The starting design was an 88-residue helical minibinder against a TetR family transcriptional regulator C-terminal domain-containing protein from Streptomyces.

Target: MAALHTTLTAENLQPGSVLHTWFRDRGRALRTHLSDLFTRAVADGSVRPGLDPVVLAAETAAFLEGAHLLWLLDPEQVDLVGIHRSYFEGLAARLRP

Starting binder: MTDEEKFRILAKKFGFSDEETEKFAEIFKEALKEVDPDDENAFVDFINEYGLDNGKLDIESGLKMFFLLYMYLIFAKNPELFDKLVKQ

The two are predicted to dock like this:
Amino acid sequence: MAALHTTLTAENLQPGSVLHTWFRDRGRALRTHLSDLFTRAVADGSVRPGLDPVVLAAETAAFLEGAHLLWLLDPEQVDLVGIHRSYFEGLAARLRP
Amino acid sequence: MTDEEKFRILAKKFGFSDEETEKFAEIFKEALKEVDPDDENAFVDFINEYGLDNGKLDIESGLKMFFLLYMYLIFAKNPELFDKLVKQ
Repeated sequence: MAALHTTLTAENLQPGSVLHTWFRDRGRALRTHLSDLFTRAVADGSVRPGLDPVVLAAETAAFLEGAHLLWLLDPEQVDLVGIHRSYFEGLAARLRP
Repeated sequence: MTDEEKFRILAKKFGFSDEETEKFAEIFKEALKEVDPDDENAFVDFINEYGLDNGKLDIESGLKMFFLLYMYLIFAKNPELFDKLVKQ
């Protein structure tokens, strides 16, 4: 079953909603996967040591969800490809030792 | 349109080189053999293990693959949104 993404997320932000748990858990999964990647990057030595993988994961997840929301609301004006490229390049530069 | 074809179209749309697209698509194709992409967490976990743990992706490529995979999971199952994105 495909999940309705952004509209259902906004409507179910209230704690105690049946769908609140589902959207919370989806966001946790996203942040966990990102945190794993950043943790591996620190351990591998390919990024600066001392970076906080949990904070980076939360920042990156906020960007991904926000960019998607903006594009759904205004696909004619939001350059989804361009803002992903810009964000990734900035993130990569920030991570380099 | 197959899942692999959608993934390749997204890779090109987001500006990945032909070399990057082929490498990522090979990993994606292997994941499709092993895991149902509707089990999104298992699908992502397989790709990370297969790509990163076996040295097929360095970390920067792994992050690129993850961004592309995130786009695939959001757009590939919604034909109207997929078409709108690709035609921009």

All structures and binding changes described here came from computation, and none was measured in the lab.

The binder's helix 4 lay along a largely hydrophobic surface, setting L63, F66, F67 and Y70 against target residues including L30, L37, F38 and F88. Binder helix 3 met the target's H33 and R40, helix 1 touched its V81, and helix 5 and the tail gathered around its W71.

## Round 1: K64V and M71T

K64V and M71T in the binder greatly weakened predicted binding. V64 lost the lysine's contact with target F88, while T71 traded packing on target H84 for a hydrogen bond to H68. Both new side chains are short and β-branched, and may have covered the surface poorly.

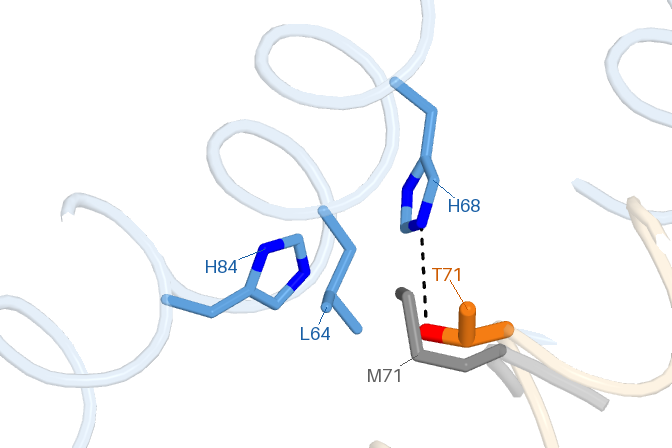
M71T near target L64, H68 and H84, with the old side chain gray, the new one orange and target residues blue. Dashes in these pictures mark polar contacts in a single prediction; a bond that most other predictions lack is treated as absent in the text.

## Round 2: V44N, L63M, K64W and F67R

The effect of V44N, L63M, K64W and F67R on predicted binding was strongly negative, and the complex could no longer be modelled with confidence. Putting a charge where F67 had met the target's T60, Y87 and F88 was a plausible cause, though not an isolated one.

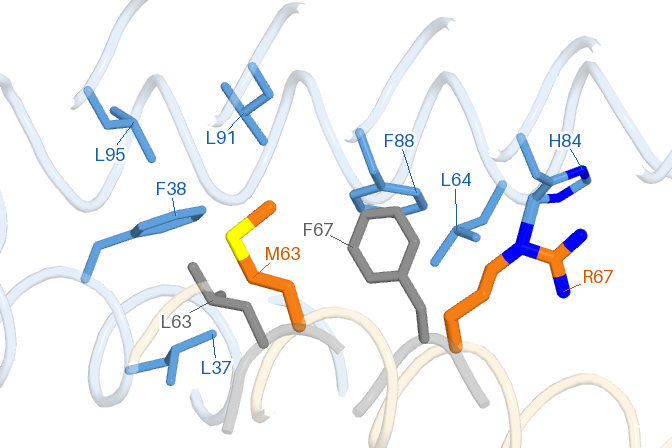
L63M and F67R with target L37, F38, H84 and F88.

## Round 3: L63T

L63T left the design a much weaker binder in the prediction. Threonine still touched target L37 and F88 but no longer reached F38. Its polar hydroxyl probably suited this oily patch poorly.

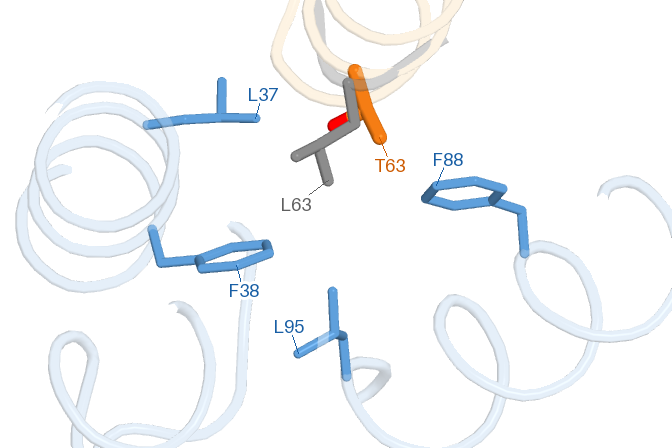
L63T with target L37, F38, F88 and L95.

## Round 4: F14D, Y70F, I74V and L85F

For the variant with F14D, Y70F, I74V and L85F, predicted affinity fell relative to the running best, still the starting design. The last three mutations kept or extended their contacts. D14, however, gave up packing on target V81 and H84 for a backbone hydrogen bond to R85, so the missing ring was the likeliest cost.

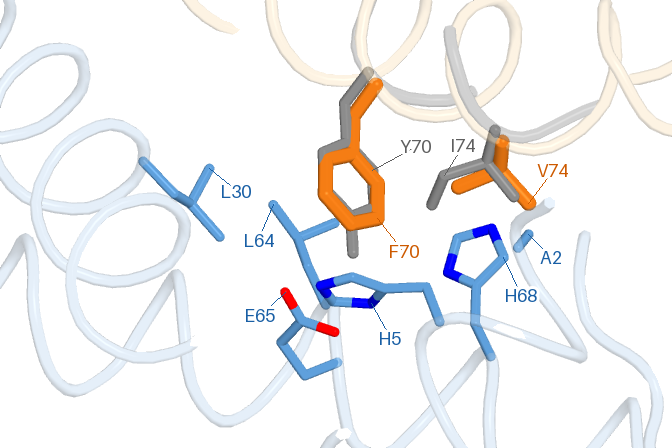
Y70F and I74V with target L30, L64 and H68.

## Round 5: K64L

K64L weakened the binder's predicted hold on the target. Leucine rested on target F88 just as lysine had, so the contacts did not explain the loss.

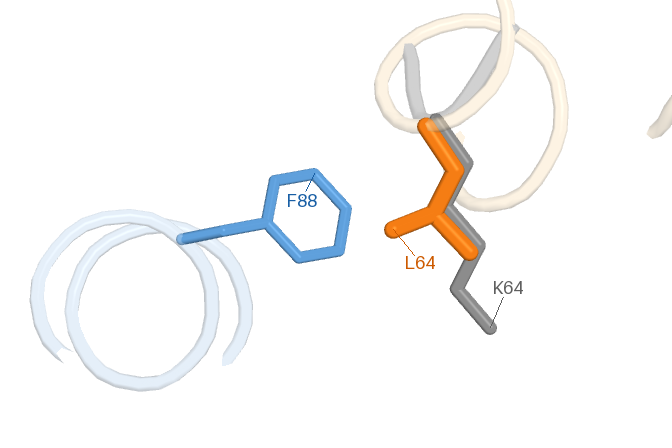
K64L beside target F88.

## Round 6: F14P and G15A

The predicted effect of F14P and G15A was sharply negative, leaving no reliable model of the complex. F14 had lain against target V81 and H84, with G15 grazing R85. Proline in a helix, together with a less flexible residue in the following loop, may have distorted the backbone.

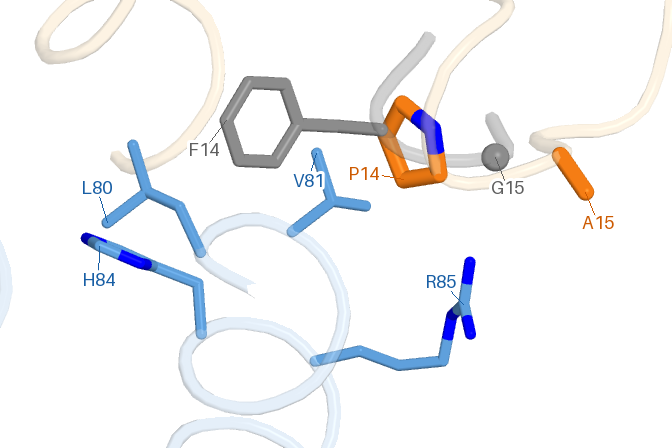
F14P and G15A with target L80, V81, H84 and R85.

## Round 7: M71F

M71F left the design about as good a binder as before, by prediction. The ring kept methionine's contact with target H84 and added L80, suggesting room for a larger hydrophobic group but no clear reward. The mutation was not retained.

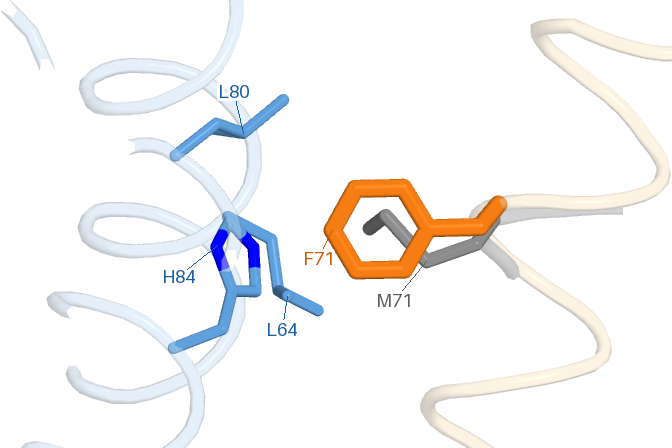
M71F with target L64, L80 and H84.

## Round 8: F14L, N48T, L63A and K64M

With F14L, N48T, L63A and K64M, computed affinity fell below that of the running best. L14 lost target H84, and A63 lost L37 and F38 while only brushing F88. T48 packed on target L37 and M64 reached E89, but the whole binder shifted, obscuring each mutation's share.

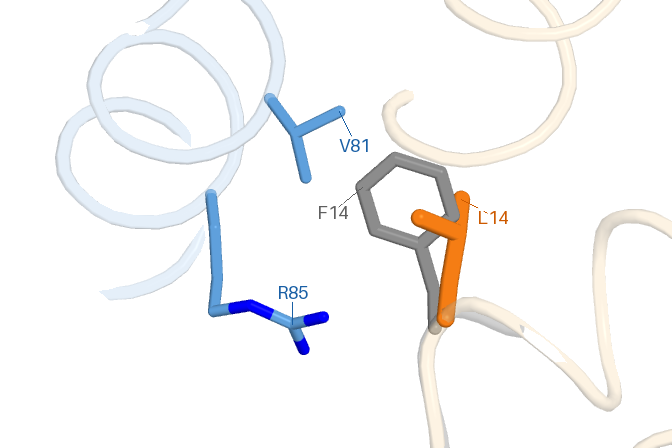
F14L with target V81 and R85, the old binder laid onto the new pose.

## Round 9: D18E and L52F

D18E and L52F strengthened predicted binding, and this variant became the running best. Position 18 had no lasting contact with the target before or after. F52 met the same target residues as leucine, L37 and R40, perhaps covering them more fully with its broad ring. Elsewhere, binder E60 gained a salt bridge to target R96.

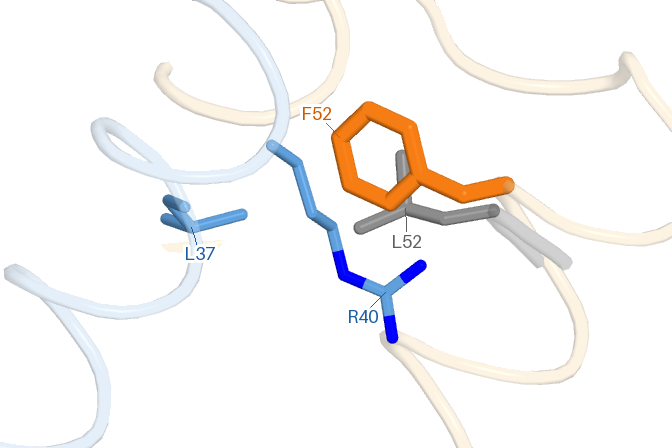
L52F with target L37 and R40.

## Round 10: I59F, I74E, N78H and L81K

The effect of I59F, I74E, N78H and L81K on modelled binding was positive, and all four were carried forward. F59 kept isoleucine's contacts with target L37, A41 and V47 and added F38, S46 and L95. E74 still lay against target H68, but now hydrogen-bonded to it and formed a salt bridge with R26.

H78 reached target M1 and A2, where asparagine had made no stable contact. K81 preserved packing on target W71 and L72 while adding a hydrogen bond to H68. Fuller hydrophobic packing and matched polar groups could both have contributed.

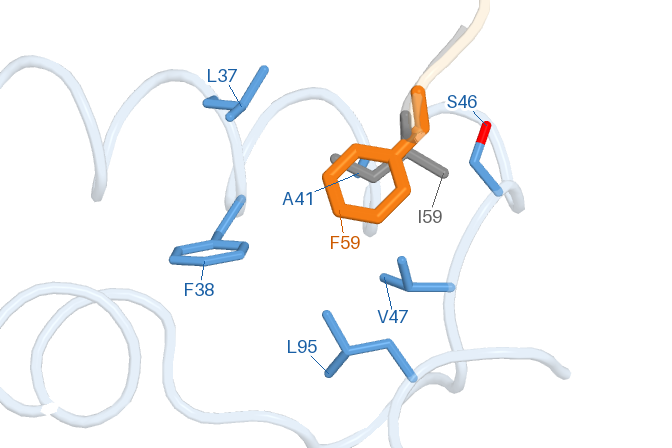
I59F with target L37, F38, A41, S46, V47 and L95.

## Round 11: V44T and K84F

V44T and K84F made for a weaker predicted binder than the round 10 design. F84 met target W71 and P75 as lysine had. T44 largely lost valine's packing on target H33, and the nearby polar links from binder E40 to R26 and D45 to H33 disappeared, suggesting that helix 3 had been disturbed.

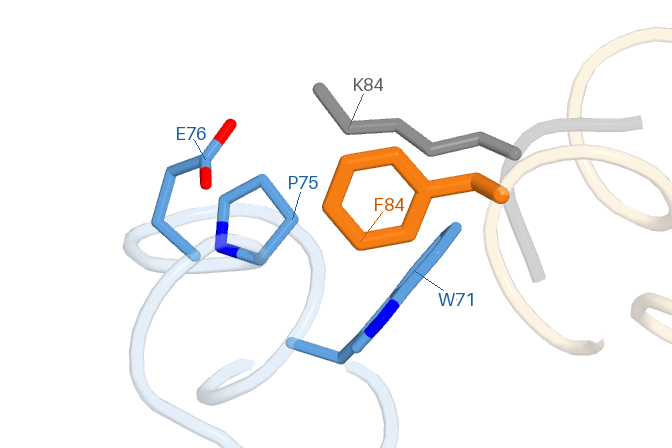
K84F with target W71, P75 and E76.

## Round 12: L63F and K81R

For the variant with L63F and K81R, expected affinity dropped far below that of the running best. F63 added target L37 and F38 to leucine's contacts with F88 and L91, while R81 lost the hydrogen bond to H68. Polar links to target R40 and W71 also vanished. The larger ring may have crowded the interface despite touching more of it.

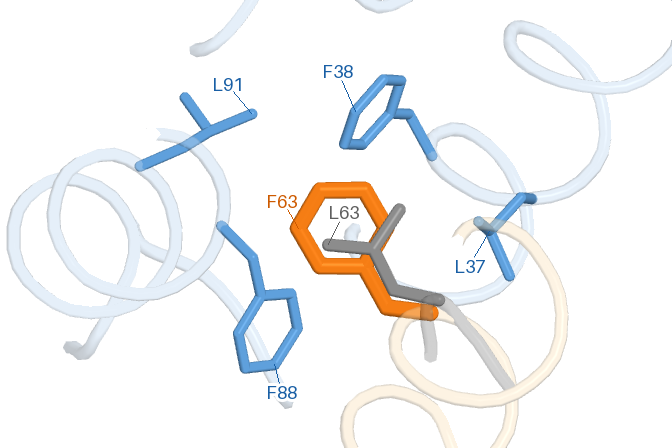
L63F with target L37, F38, F88 and L91.

## Round 13: E60P and F66L

E60P and F66L greatly weakened computed binding. P60 lost both the packing on target A92 and the salt bridge to R96, and proline may also have strained helix 4. L66 kept target L30 and L34 but lost H33. Either mutation could have been responsible.

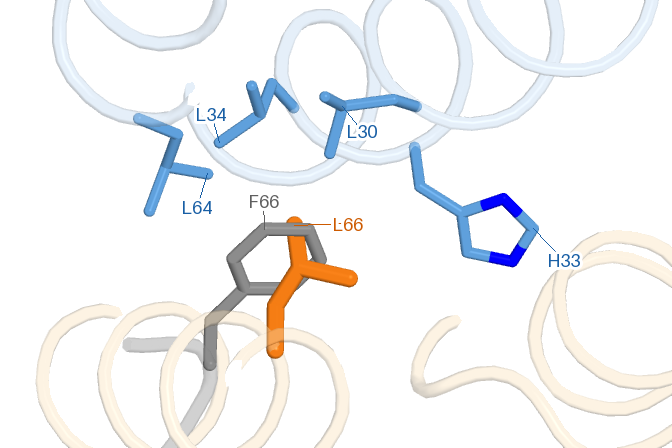
F66L with target L30, H33, L34 and L64.

## Round 14: V44T and Q88S

The predicted effect of V44T and Q88S was negative. T44 again slipped from target H33, and the same polar links from helix 3 were lost as in round 11. Serine, presumably too short, made neither of glutamine's hydrogen bonds to target W71 and the P75 backbone.

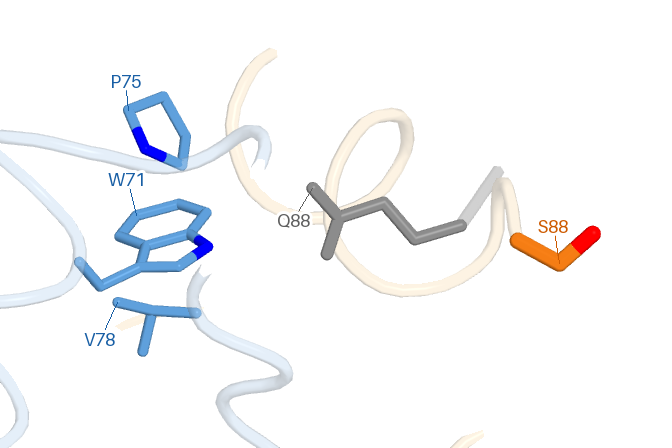
Q88S with target W71, P75 and V78.

## Round 15: N48M

N48M left the design a stronger predicted binder and became the running best. Asparagine had only grazed target H33 and R40, and methionine only grazed L37, so direct contact explained little. Farther away, binder F14 and F16 gained packing on target F88, and K13 a backbone hydrogen bond to R85, while D53 lost its salt bridge to R40. The binder may have settled differently.

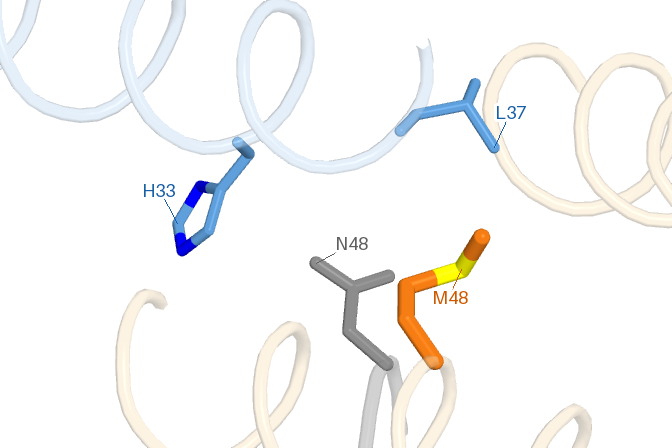
N48M with target H33 and L37.

## Round 16: Q88H

For the Q88H variant, predicted affinity fell relative to the running best. Histidine lost glutamine's hydrogen bonds to target W71 and the backbone of P75 and V78, and the contacts gained in round 15 disappeared too. As with serine, the new side chain apparently could not place its polar atoms where glutamine had.

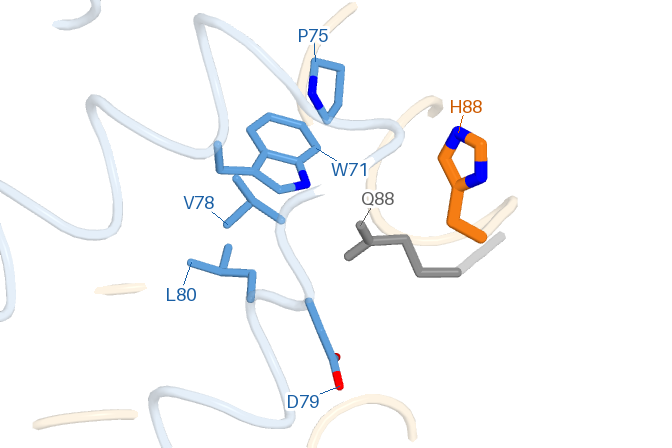
Q88H with target W71, P75, V78, D79 and L80.

## What the predictions favor

The best design overall came from round 15 and carried D18E, N48M, L52F, I59F, I74E, N78H and L81K. Its predicted binding was far better than at the start, and its interface was modelled with confidence, although H78 no longer showed steady contact.

Final binder: MTDEEKFRILAKKFGFSEEETEKFAEIFKEALKEVDPDDENAFVDFIMEYGFDNGKLDFESGLKMFFLLYMYLEFAKHPEKFDKLVKQ

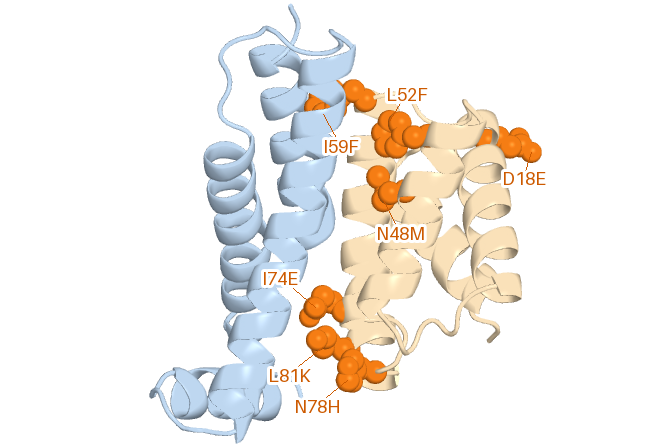
The final complex, with the target pale blue, the binder pale orange and side chains that differ from the start as orange spheres.

The predictions favored a hydrophobic face on binder helix 4: phenylalanine at 59, 66 and 67, leucine at 63, tyrosine at 70, and methionine or phenylalanine at 71. Binder F14, V44, M48 and F52 flanked it, while F75 and L85 covered target W71.

Around that face, they favored polar groups with partners in reach: binder E60 for target R96, E74 for R26 and H68, and Q88 for W71 and the nearby backbone. Lysine at binder position 64 fared better than leucine, even beside an aromatic ring. Many of these preferences rested on grouped mutations and remained tentative.

The computed results argued against proline in the contacting helices, threonine at binder positions 44 and 63, and arginine at 67. They also discouraged added bulk at 63, where extra contacts came with much weaker predicted binding.